Biochemist: The target is NAD kinase from Syntrophomonas wolfei subsp. wolfei: MKIILVNNRFKENTEKKAQEIAGQLSALNVEVIIDNGLDEPYAGTVDFIMVLGGDGTMLRAARRYGQRAIPVLGVNMGTVGFLSNIEINELAEYLPLILREEYSLEARMMLEVAVFQQQSLLTRVFCLNELLLRSNSPRMLSFALEISGQKLEPYRGDGLIVSTTTGSTAYSLSAGGPIADPQLDAFIVTPVASHIINKRPLVVSPEREISLHLLEEREAIIGIDGQIKMDFGAENRVLIKRAPHPLLMVNLKAKPFFTSIDRSLQRQ

The starting antibody Fv, numbered sequentially along each chain, is: VH: QVQLVESGGGVVQPGRSLRLSCTASGFTFSSYGVHWVRQAPGKGLEWVAAISYEGSNKYYAESVKGRFTISRDNSKNILFLQMDSLRLEDTAVYYCAKDRIYYSKEFYGMDVWGQGTLVTFSS VL: DIQMTQSPSSVSASVGDRVTITCRASQGIKSWLAWYQQKPGKAPKLLIYAASSLQSGVPSRFSGSGSGSDFTLTISSLQPEDFATYYCQQDNYRPLTFGGGTKVEHK

Co-folded model of the target and the binder:
């Protein structure tokens, strides 16, 4: 059995704990690859991914490995989030089940984001929470949104968020979007500081294609999961679709979404 | 430089057919929607037809629907307007125009125009 | 089809004047309205798109406003090169439709 152990190098507690867990797994003849974010994603075949940390570390794991249909377990290391399933002090209890593959999987929709410069594909990335379009200057943006080839009223304001239902509790929530059940597949389109009266958040079928482009020359930024940043200008266009594969989250311990909402939001 | 040049206009008899061409240069033709717009002598502008960048969506003004066919050849950078069953009211200068936004089946304004080709009728 | 009604049909003005042209759609078109300028014997030139966005290379004395059904093109201080005919066009619905035009002439 081969696993990837994902941690965050900037949190000293997680690096030490990752080495301890790697030692425990090696003693059970499990081959361990540590991904602390410094190197390229491991390209070889693995059976399982274990994420040590909070929601941010899970987001990086999802972007790196989410399209590979590998089970991903979130292990909480102190701060309760929306994406962890078990606590670090419970790992020894659940480890036999992990090794016997005695767990269920919950699928979480991801976004596929394609950014163009003029007519050329510049990059394609996948994300678990959201794409953010925002101004990178004191001036507001004017931009067009298309949903399945139909243009909506022009947007004017600071920007726009296109999120998954998993991302509904992240930046979309702060911008006034709804909390959504992560078992639903949908896009949530949330304006950021809109100057257009009656621009409300939209909930959109995951079968739709969403595109964005600026209507005026402005300095803008595309943000992915709050962790990747790309310049975006009048020569660019972004296309957003449901990703080909969902993130496969491991469920070892029952953790109902609605029971955990208040605890997660209170710890922010 | 971005350029559109119309050709194929002339003098025809009512009920006959004519094919207009528009040759594009200086930009990636296959990335943009394109339009035909006409203007009768001394009159205003009338939108005639448009075609999406890949050629799959075609739209027509009611006045020409069923008589005119828009098409494009992206390998040769040419837009066409096949005009059948021509009527006296089709007398106009015909312009081709490029839409401003690439890779969209929507229309956002016509930012580059040709100089036009005149279609008129003999009695 | 969306009918676009421009007014006035013509206006006589002098250099330096503020000129206002209106355009009304027969039903709501959101903010999807463009303004074009045309001089005799020439192709139209795009001035404004999406009701208020200024096309590159167009002088800032031109501005557009409005949404829904009622739109305005304003020339804040008319210049000699601005004597021309102006057309609005909606691009929210197919078929796309132009207004009848407004001729701005030297007084």
């Amino acid at each position: 059995m081969k696993i990837i152990l994902v941690n965050n190098r900037f949190k000293e507690n997680t690096e030490k704990k990752a080495q301890e867990i790697a030692g425990q797994l090696s003693a059970l003849n499990v081959e361990v690859i540590i991904d602390n974010g410094l190197d390229e994603p491991y390209a070889g075949t693995v059976d399982f991914i274990m994420v040590l940390g909070g929601d941010g570390t899970m987001l990086r794991a999802a972007r790196r490995y989410g399209q590979r249909a590998i089970p991903v377990l979130g292990v909480n290391m102190g701060t309760v989030g929306f994406l962890s399933n078990i606590e670090i002090n419970e790992l020894a209890e659940y480890l036999p089940l992990i090794l016997r593959e005695e767990y269920s999987l919950e699928a979480r929709m991801m976004l596929e984001v394609a950014v163009f410069q003029q007519q050329s594909l510049l990059t394609r990335v996948f994300c678990l929470n959201e794409l953010l379009l925002r101004s990178n200057s004191p001036r507001m943006l004017s931009f067009a949104l298309e949903i399945s080839g139909q243009k909506l009223e022009p947007y004017r304001g600071d920007g726009l968020i296109v999120s998954t239902t998993t991302g509904s509790t992240a930046y979309s929530l702060s911008a006034g979007g709804p909390i959504a059940d992560p078992q639903l597949d949908a896009f949530i389109v949330t304006p950021v500081a809109s100057h257009i009266i009656n621009k409300r958040p939209l909930v959109v079928s995951p079968e739709r294609e969403i595109s964005l482009h600026l209507l005026e020359e402005r300095e803008a930024i595309i943000g992915i999961d709050g962790q990747i940043k790309m310049d975006f200008g009048a020569e660019n266009r972004v296309l957003i679709k449901r990703a080909p594969h969902p993130l496969l989250m491991v469920n070892l311990k029952a953790k109902p979404f609605f029971t955990s909402i208040d605890r997660s939001l209170q710890r922010q | 430089q971005v350029q559109l040049v119309e050709s194929g206009g002339g003098v025809v008899q009512p009920g006959r057919s004519l094919r207009l061409s528009c040759t594009a240069s200086g930009f990636t033709f296959s990335s943009y929607g394109v339009h035909w717009v006409r203007q009768a002598p001394g009159k205003g502008l009338e939108w005639v037809a448009a075609i999406s960048y890949e050629g799959s969506n075609k739209y027509y003004a009611e006045s020409v629907k069923g008589r005119f066919t828009i098409s494009r050849d992206n390998s040769k950078n040419i837009l066409f307007l096949q005009m059948d069953s021509l009527r006296l009211e089709d007398t106009a200068v015909y312009y081709c125009a490029k839409d401003r936004i690439y890779y969209s089946k929507e229309f956002y304004g016509m930012d580059v125009w040709g100089q036009g080709t005149l279609v008129t009728f003999s009695s | 089809d969306i009918q676009m009604t421009q007014s006035p049909s013509s206006v006589s003005a002098s250099v330096g004047d503020r000129v206002t042209i209106t355009c009304r759609a027969s039903q709501g078109i959101k903010s999807w309205l463009a303004w074009y300028q045309q001089k005799p014997g020439k192709a139209p030139k795009l001035l404004i798109y999406a009701a208020s966005s200024l096309q590159s290379g167009v002088p800032s004395r031109f501005s557009g406003s409005g949404s829904g059904s009622d739109f305005t093109l304003t020339i804040s201080s008319l210049q000699p090169e601005d004597f021309a005919t102006y057309y609005c066009q909606q691009d929210n619905y197919r078929p796309l439709t132009f207004g009848g035009g407004t001729k701005v002439e030297h007084k």

Structural biologist: All the structures and outcomes here are computed predictions, untested by experiment.

Biochemist: Is complex formation favoured or disfavoured by I to V at position 101 and E to A at position 106, both in VH?

Structural biologist: Strongly favoured in the prediction, and this becomes the parent sequence. VH V101 keeps the packing against target H213 and adds R237. VH A106 gives up a hydrogen bond to the target's K151 backbone but rests against E146 and K151. Removing a negative charge near target E146 may relieve repulsion, though the two changes come together.

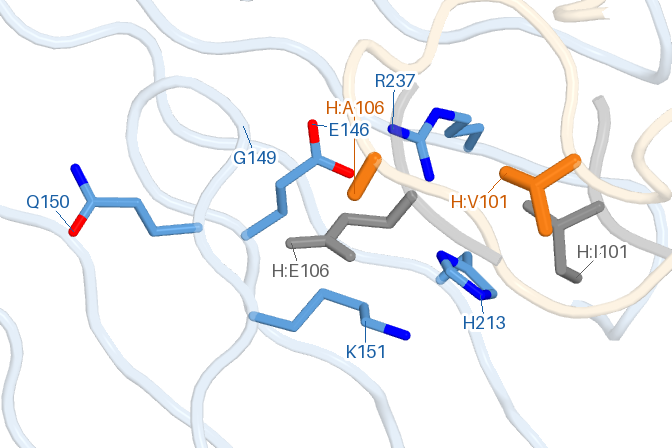
VH I to V at position 101 and E to A at position 106 (old gray, new orange), with target E146, K151, H213 and R237 (blue). Dashes in these pictures mark polar contacts in a single prediction; the text goes by what most predictions agree on, which may be fewer bonds.

Biochemist: What would you anticipate from VH S to Y at position 52, V to I at position 101 and A to S at position 106?

Structural biologist: A decline in predicted binding, so the parent sequence stays. VH position 52 makes no lasting contact either way, and I101 packs like valine. VH S106 no longer lies against target E146, and VH Y103 loses its backbone hydrogen bond to target R237. Those losses may matter, but no single change can be blamed.

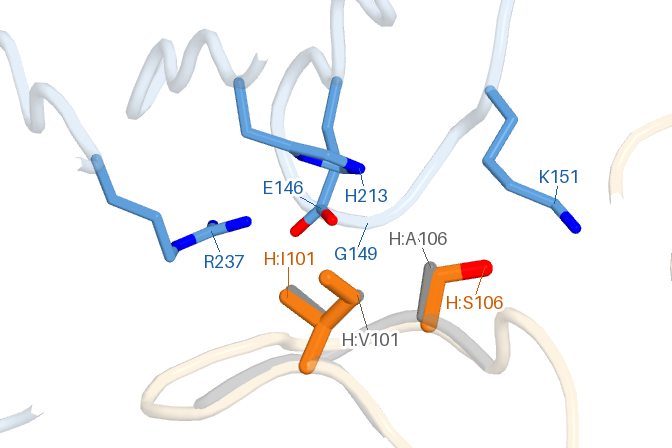
VH V to I at position 101 and A to S at position 106, with target E146, K151, H213 and R237.

Biochemist: Does VH V to I at position 101, with VL A to T at position 51, raise, lower or preserve binding?

Structural biologist: It is predicted to preserve it, and neither is kept. VL position 51 stays off the target, while both branched side chains at VH position 101 meet target H213 and R237. That hints that the earlier gain owes more to VH position 106.

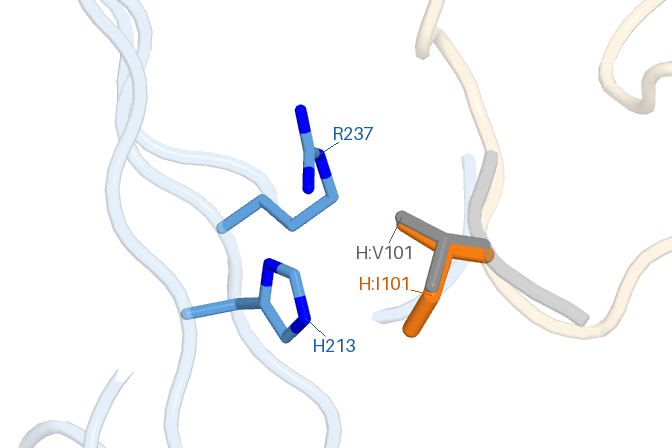
VH V to I at position 101, with target H213 and R237.

Biochemist: Do VH V to I at position 101, S to H at position 104 and A to S at position 106 weaken or strengthen the association?

Structural biologist: They probably weaken the modelled association, and are dropped. VH S104 hydrogen-bonds to target E146; the larger histidine bonds to H213 instead and touches E146, S211 and R237. Meanwhile VH Y102 and Y103 lose hydrogen bonds to target R237, so the added bulk may displace the loop.

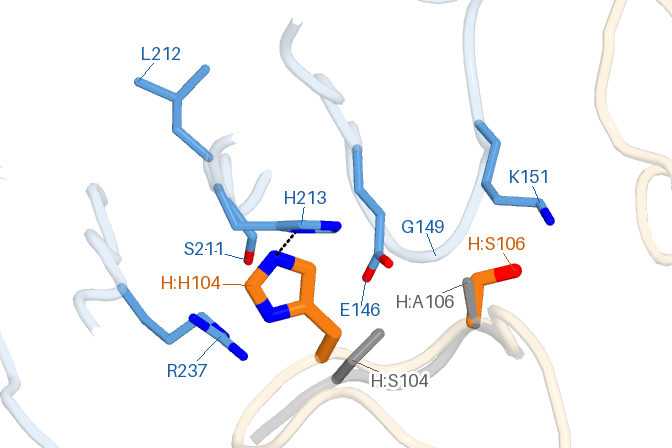
VH S to H at position 104 and A to S at position 106, with target E146, K151, H213 and R237.

Biochemist: Would you expect VH V to I at position 101, with VL S to F at position 53, to help engagement?

Structural biologist: No, predicted engagement seems unaffected, and the parent sequence stands. VH I101 retains valine's partners. VL F53 exchanges a hydrogen bond to the target's L215 backbone for packing against S142, L215 and E216, perhaps an even trade.

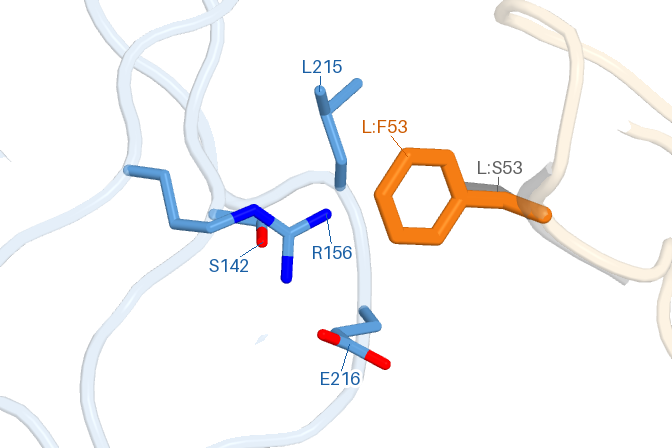
VL S to F at position 53, with target S142, L215 and E216.

Biochemist: Take VH G to N at position 33, with VL S to F at position 53 and Y to N at position 93. Improvement or liability?

Structural biologist: A slight predicted improvement, giving a new parent sequence. VL F53 again covers target S142, L215 and E216. The other two positions have no stable contact before or after, so the contacts leave the gain unexplained.

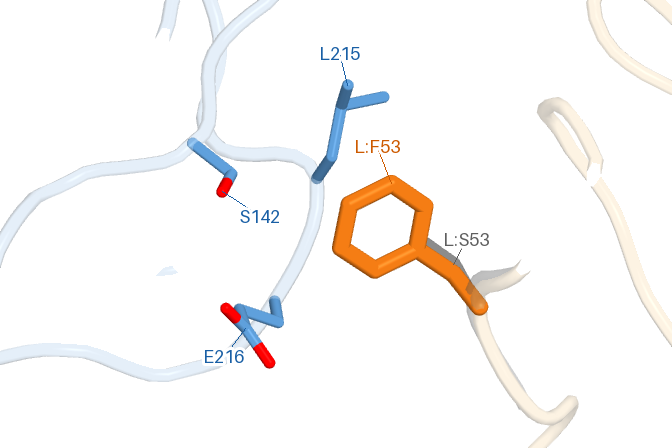
VL S to F at position 53, beside target S142, L215 and E216.

Biochemist: Is complex formation favoured or disfavoured by VH V to H at position 101 and Y to D at position 102?

Structural biologist: Heavily disfavoured in the prediction, so both are discarded. In the parent sequence, VH V101 lies against target H213 and R237, while VH Y102 nestles among target F116, Q118, Q119 and R237 and hydrogen-bonds to the target's backbone. Aspartate presumably cannot replace that ring, but this design cannot be placed reliably, and either change could contribute.

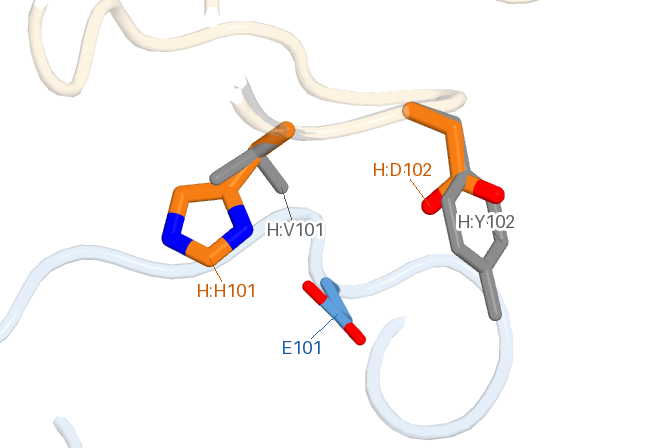
VH V to H at position 101 and Y to D at position 102, with the old binder overlaid on the new pose near target E101.

Biochemist: What would you anticipate from VH Y to F at position 32?

Structural biologist: Essentially no change in computed binding, and it isn't kept. The ring still leans on target Q119, so the hydrogen bond lost there appears dispensable.

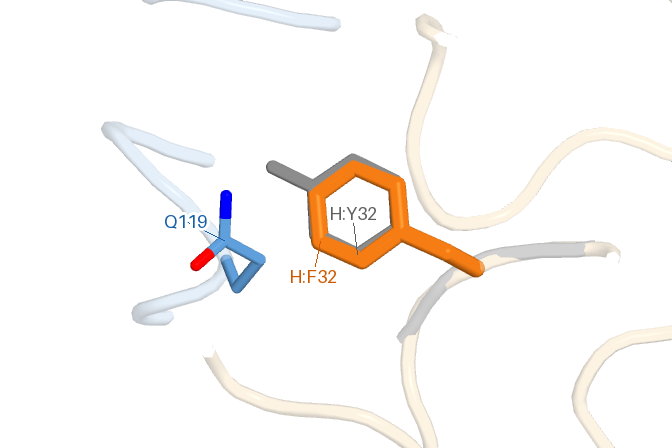
VH Y to F at position 32, with target Q119.

Biochemist: Does VH S to T at position 52 raise, lower or preserve binding?

Structural biologist: It is expected to preserve it, leaving the parent sequence in place. Neither small hydroxyl side chain consistently reaches the target, which may be why an extra methyl matters little.

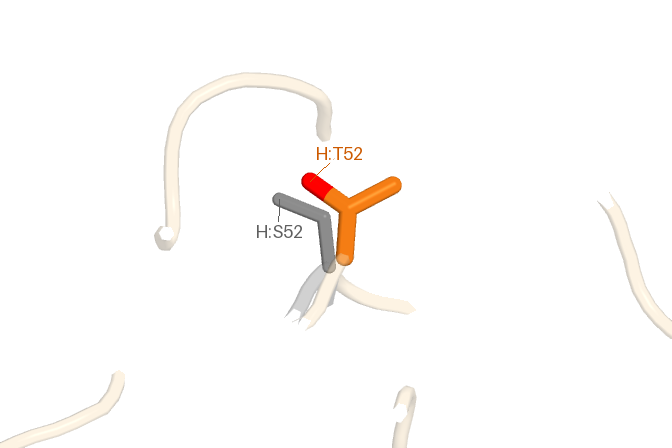
VH S to T at position 52, with no target residue close enough to draw.

Biochemist: Do VH Y to F at position 32 and K to H at position 105 weaken or strengthen the association?

Structural biologist: Neither, as modelled, so the parent sequence remains. VH F32 still touches target Q119. VH H105 loses lysine's packing against target G149 but keeps the hydrogen bond to E146, which comes from the binder's backbone and needs no particular side chain.

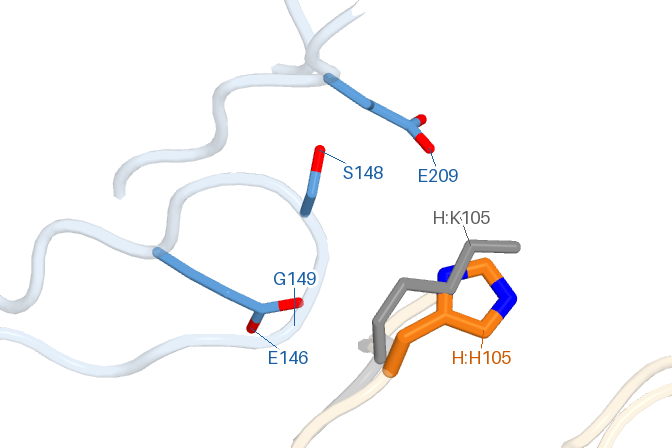
VH K to H at position 105, with target E146, G149 and E209.

Biochemist: Would you expect VL A to N at position 34 to help engagement?

Structural biologist: No, predicted engagement is about the same, and alanine stays. Neither residue holds a target contact. VL Y49 and A50 stop packing against target L215, apparently at little cost.

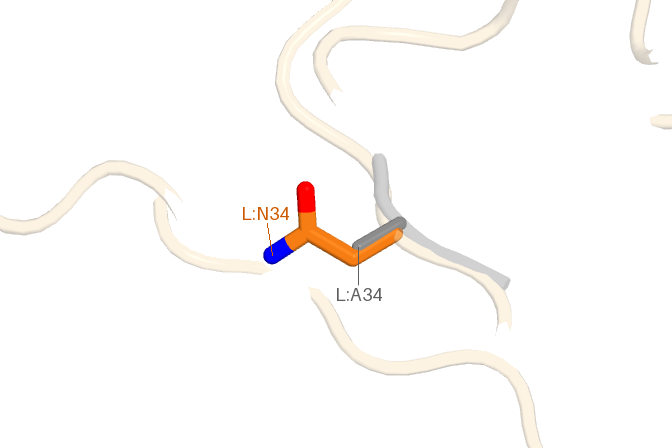
VL A to N at position 34, with no target residue within drawing range.

Biochemist: Take VH Y to F at position 32 and K to H at position 105, with VL S to K at position 52. Improvement or liability?

Structural biologist: It improves predicted binding, and all three enter the parent sequence. The VH pair was neutral alone and makes the same contacts here, which points to VL K52, at least in this combination. Yet where serine had no persistent contact, lysine sits near the positively charged target R156. Like charges should repel, so the contacts don't explain the benefit.

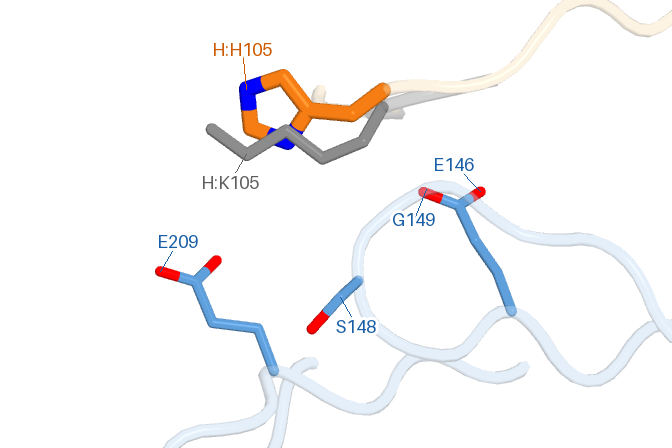
VH K to H at position 105, beside target E146, S148, G149 and E209.

Biochemist: Is complex formation favoured or disfavoured by VL A to Y at position 50?

Structural biologist: Strongly disfavoured, by prediction, so alanine is retained. VL A50 sits against target L215. Tyrosine adds packing with target P154 and a hydrogen bond to E153, but VL S31 loses its side-chain and backbone hydrogen bonds to that same glutamate. The large ring seems to disrupt a better arrangement.

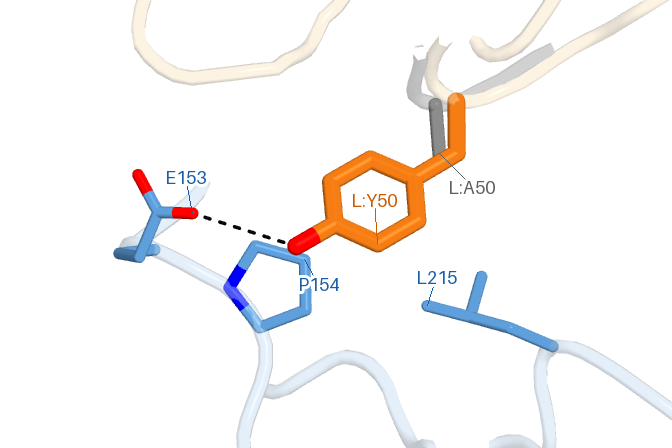
VL A to Y at position 50, with target E153, P154 and L215.

Biochemist: What would you anticipate from VH V to I at position 101, with VL K to S at position 52 and N to Y at position 93?

Structural biologist: A steep decline in predicted binding, so none is adopted. VH I101 touches target H213 but no longer R237, and VH Y102 loses packing against target F116 and Q119. Neither new VL residue contacts the target steadily. Isoleucine was tolerated earlier, so losing VL K52 is a plausible contributor, though this design doesn't separate the three.

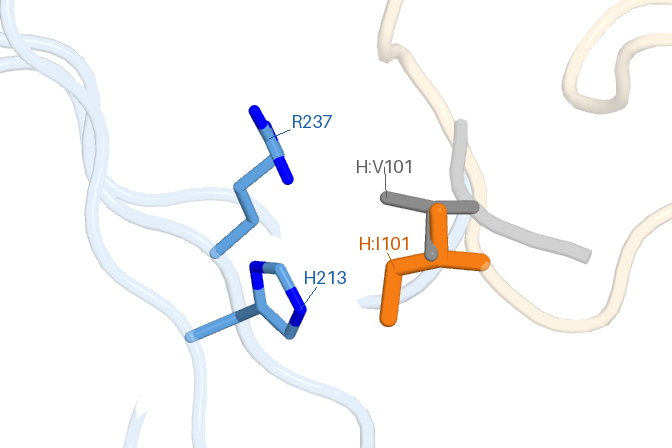
VH V to I at position 101, beside target H213 and R237.

Biochemist: Which design comes out best?

Structural biologist: The one carrying VH F32, N33, V101, H105 and A106 with VL K52, F53 and N93. It has a confidently modelled interface and is predicted to bind far better than the start: VH: QVQLVESGGGVVQPGRSLRLSCTASGFTFSSFNVHWVRQAPGKGLEWVAAISYEGSNKYYAESVKGRFTISRDNSKNILFLQMDSLRLEDTAVYYCAKDRVYYSHAFYGMDVWGQGTLVTFSS VL: DIQMTQSPSSVSASVGDRVTITCRASQGIKSWLAWYQQKPGKAPKLLIYAAKFLQSGVPSRFSGSGSGSDFTLTISSLQPEDFATYYCQQDNNRPLTFGGGTKVEHK

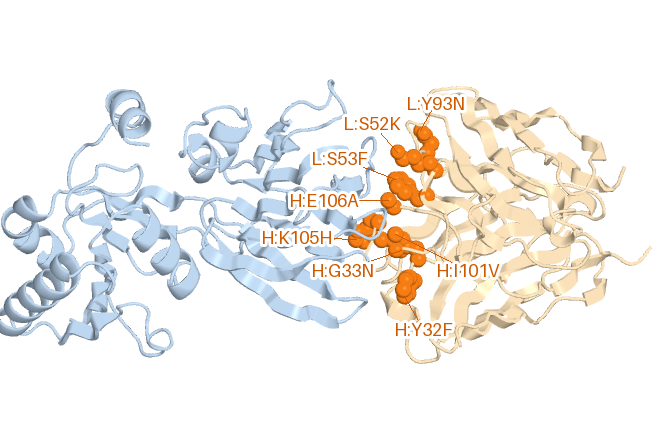
The final complex, with the target pale blue, the binder pale orange and side chains differing from the start as orange spheres.

Biochemist: What does this target want from a binder?

Structural biologist: The predictions favour a VH loop with a branched hydrophobic residue, preferably valine, at position 101, and tyrosines at 102 and 103 against target F116, Q119 and R237. Near target E146 they favour small, uncharged residues, VH S104 and A106. Either tyrosine or phenylalanine serves at VH position 32.

In VL, the favoured design keeps S31 bonded to target E153, W32 against target P154 and L215, and D91 in a salt bridge with target K151. VL position 52 prefers lysine to serine, and 53 accepts a ring.

The predictions argue against a bulky ring at VL position 50. Less certainly, since those changes came in groups, they discourage an acid at VH position 102 or 106 and bulk at VH position 104. Extra contacts appear to be a poor bargain when they displace the hydrogen bonds to target E153 or R237.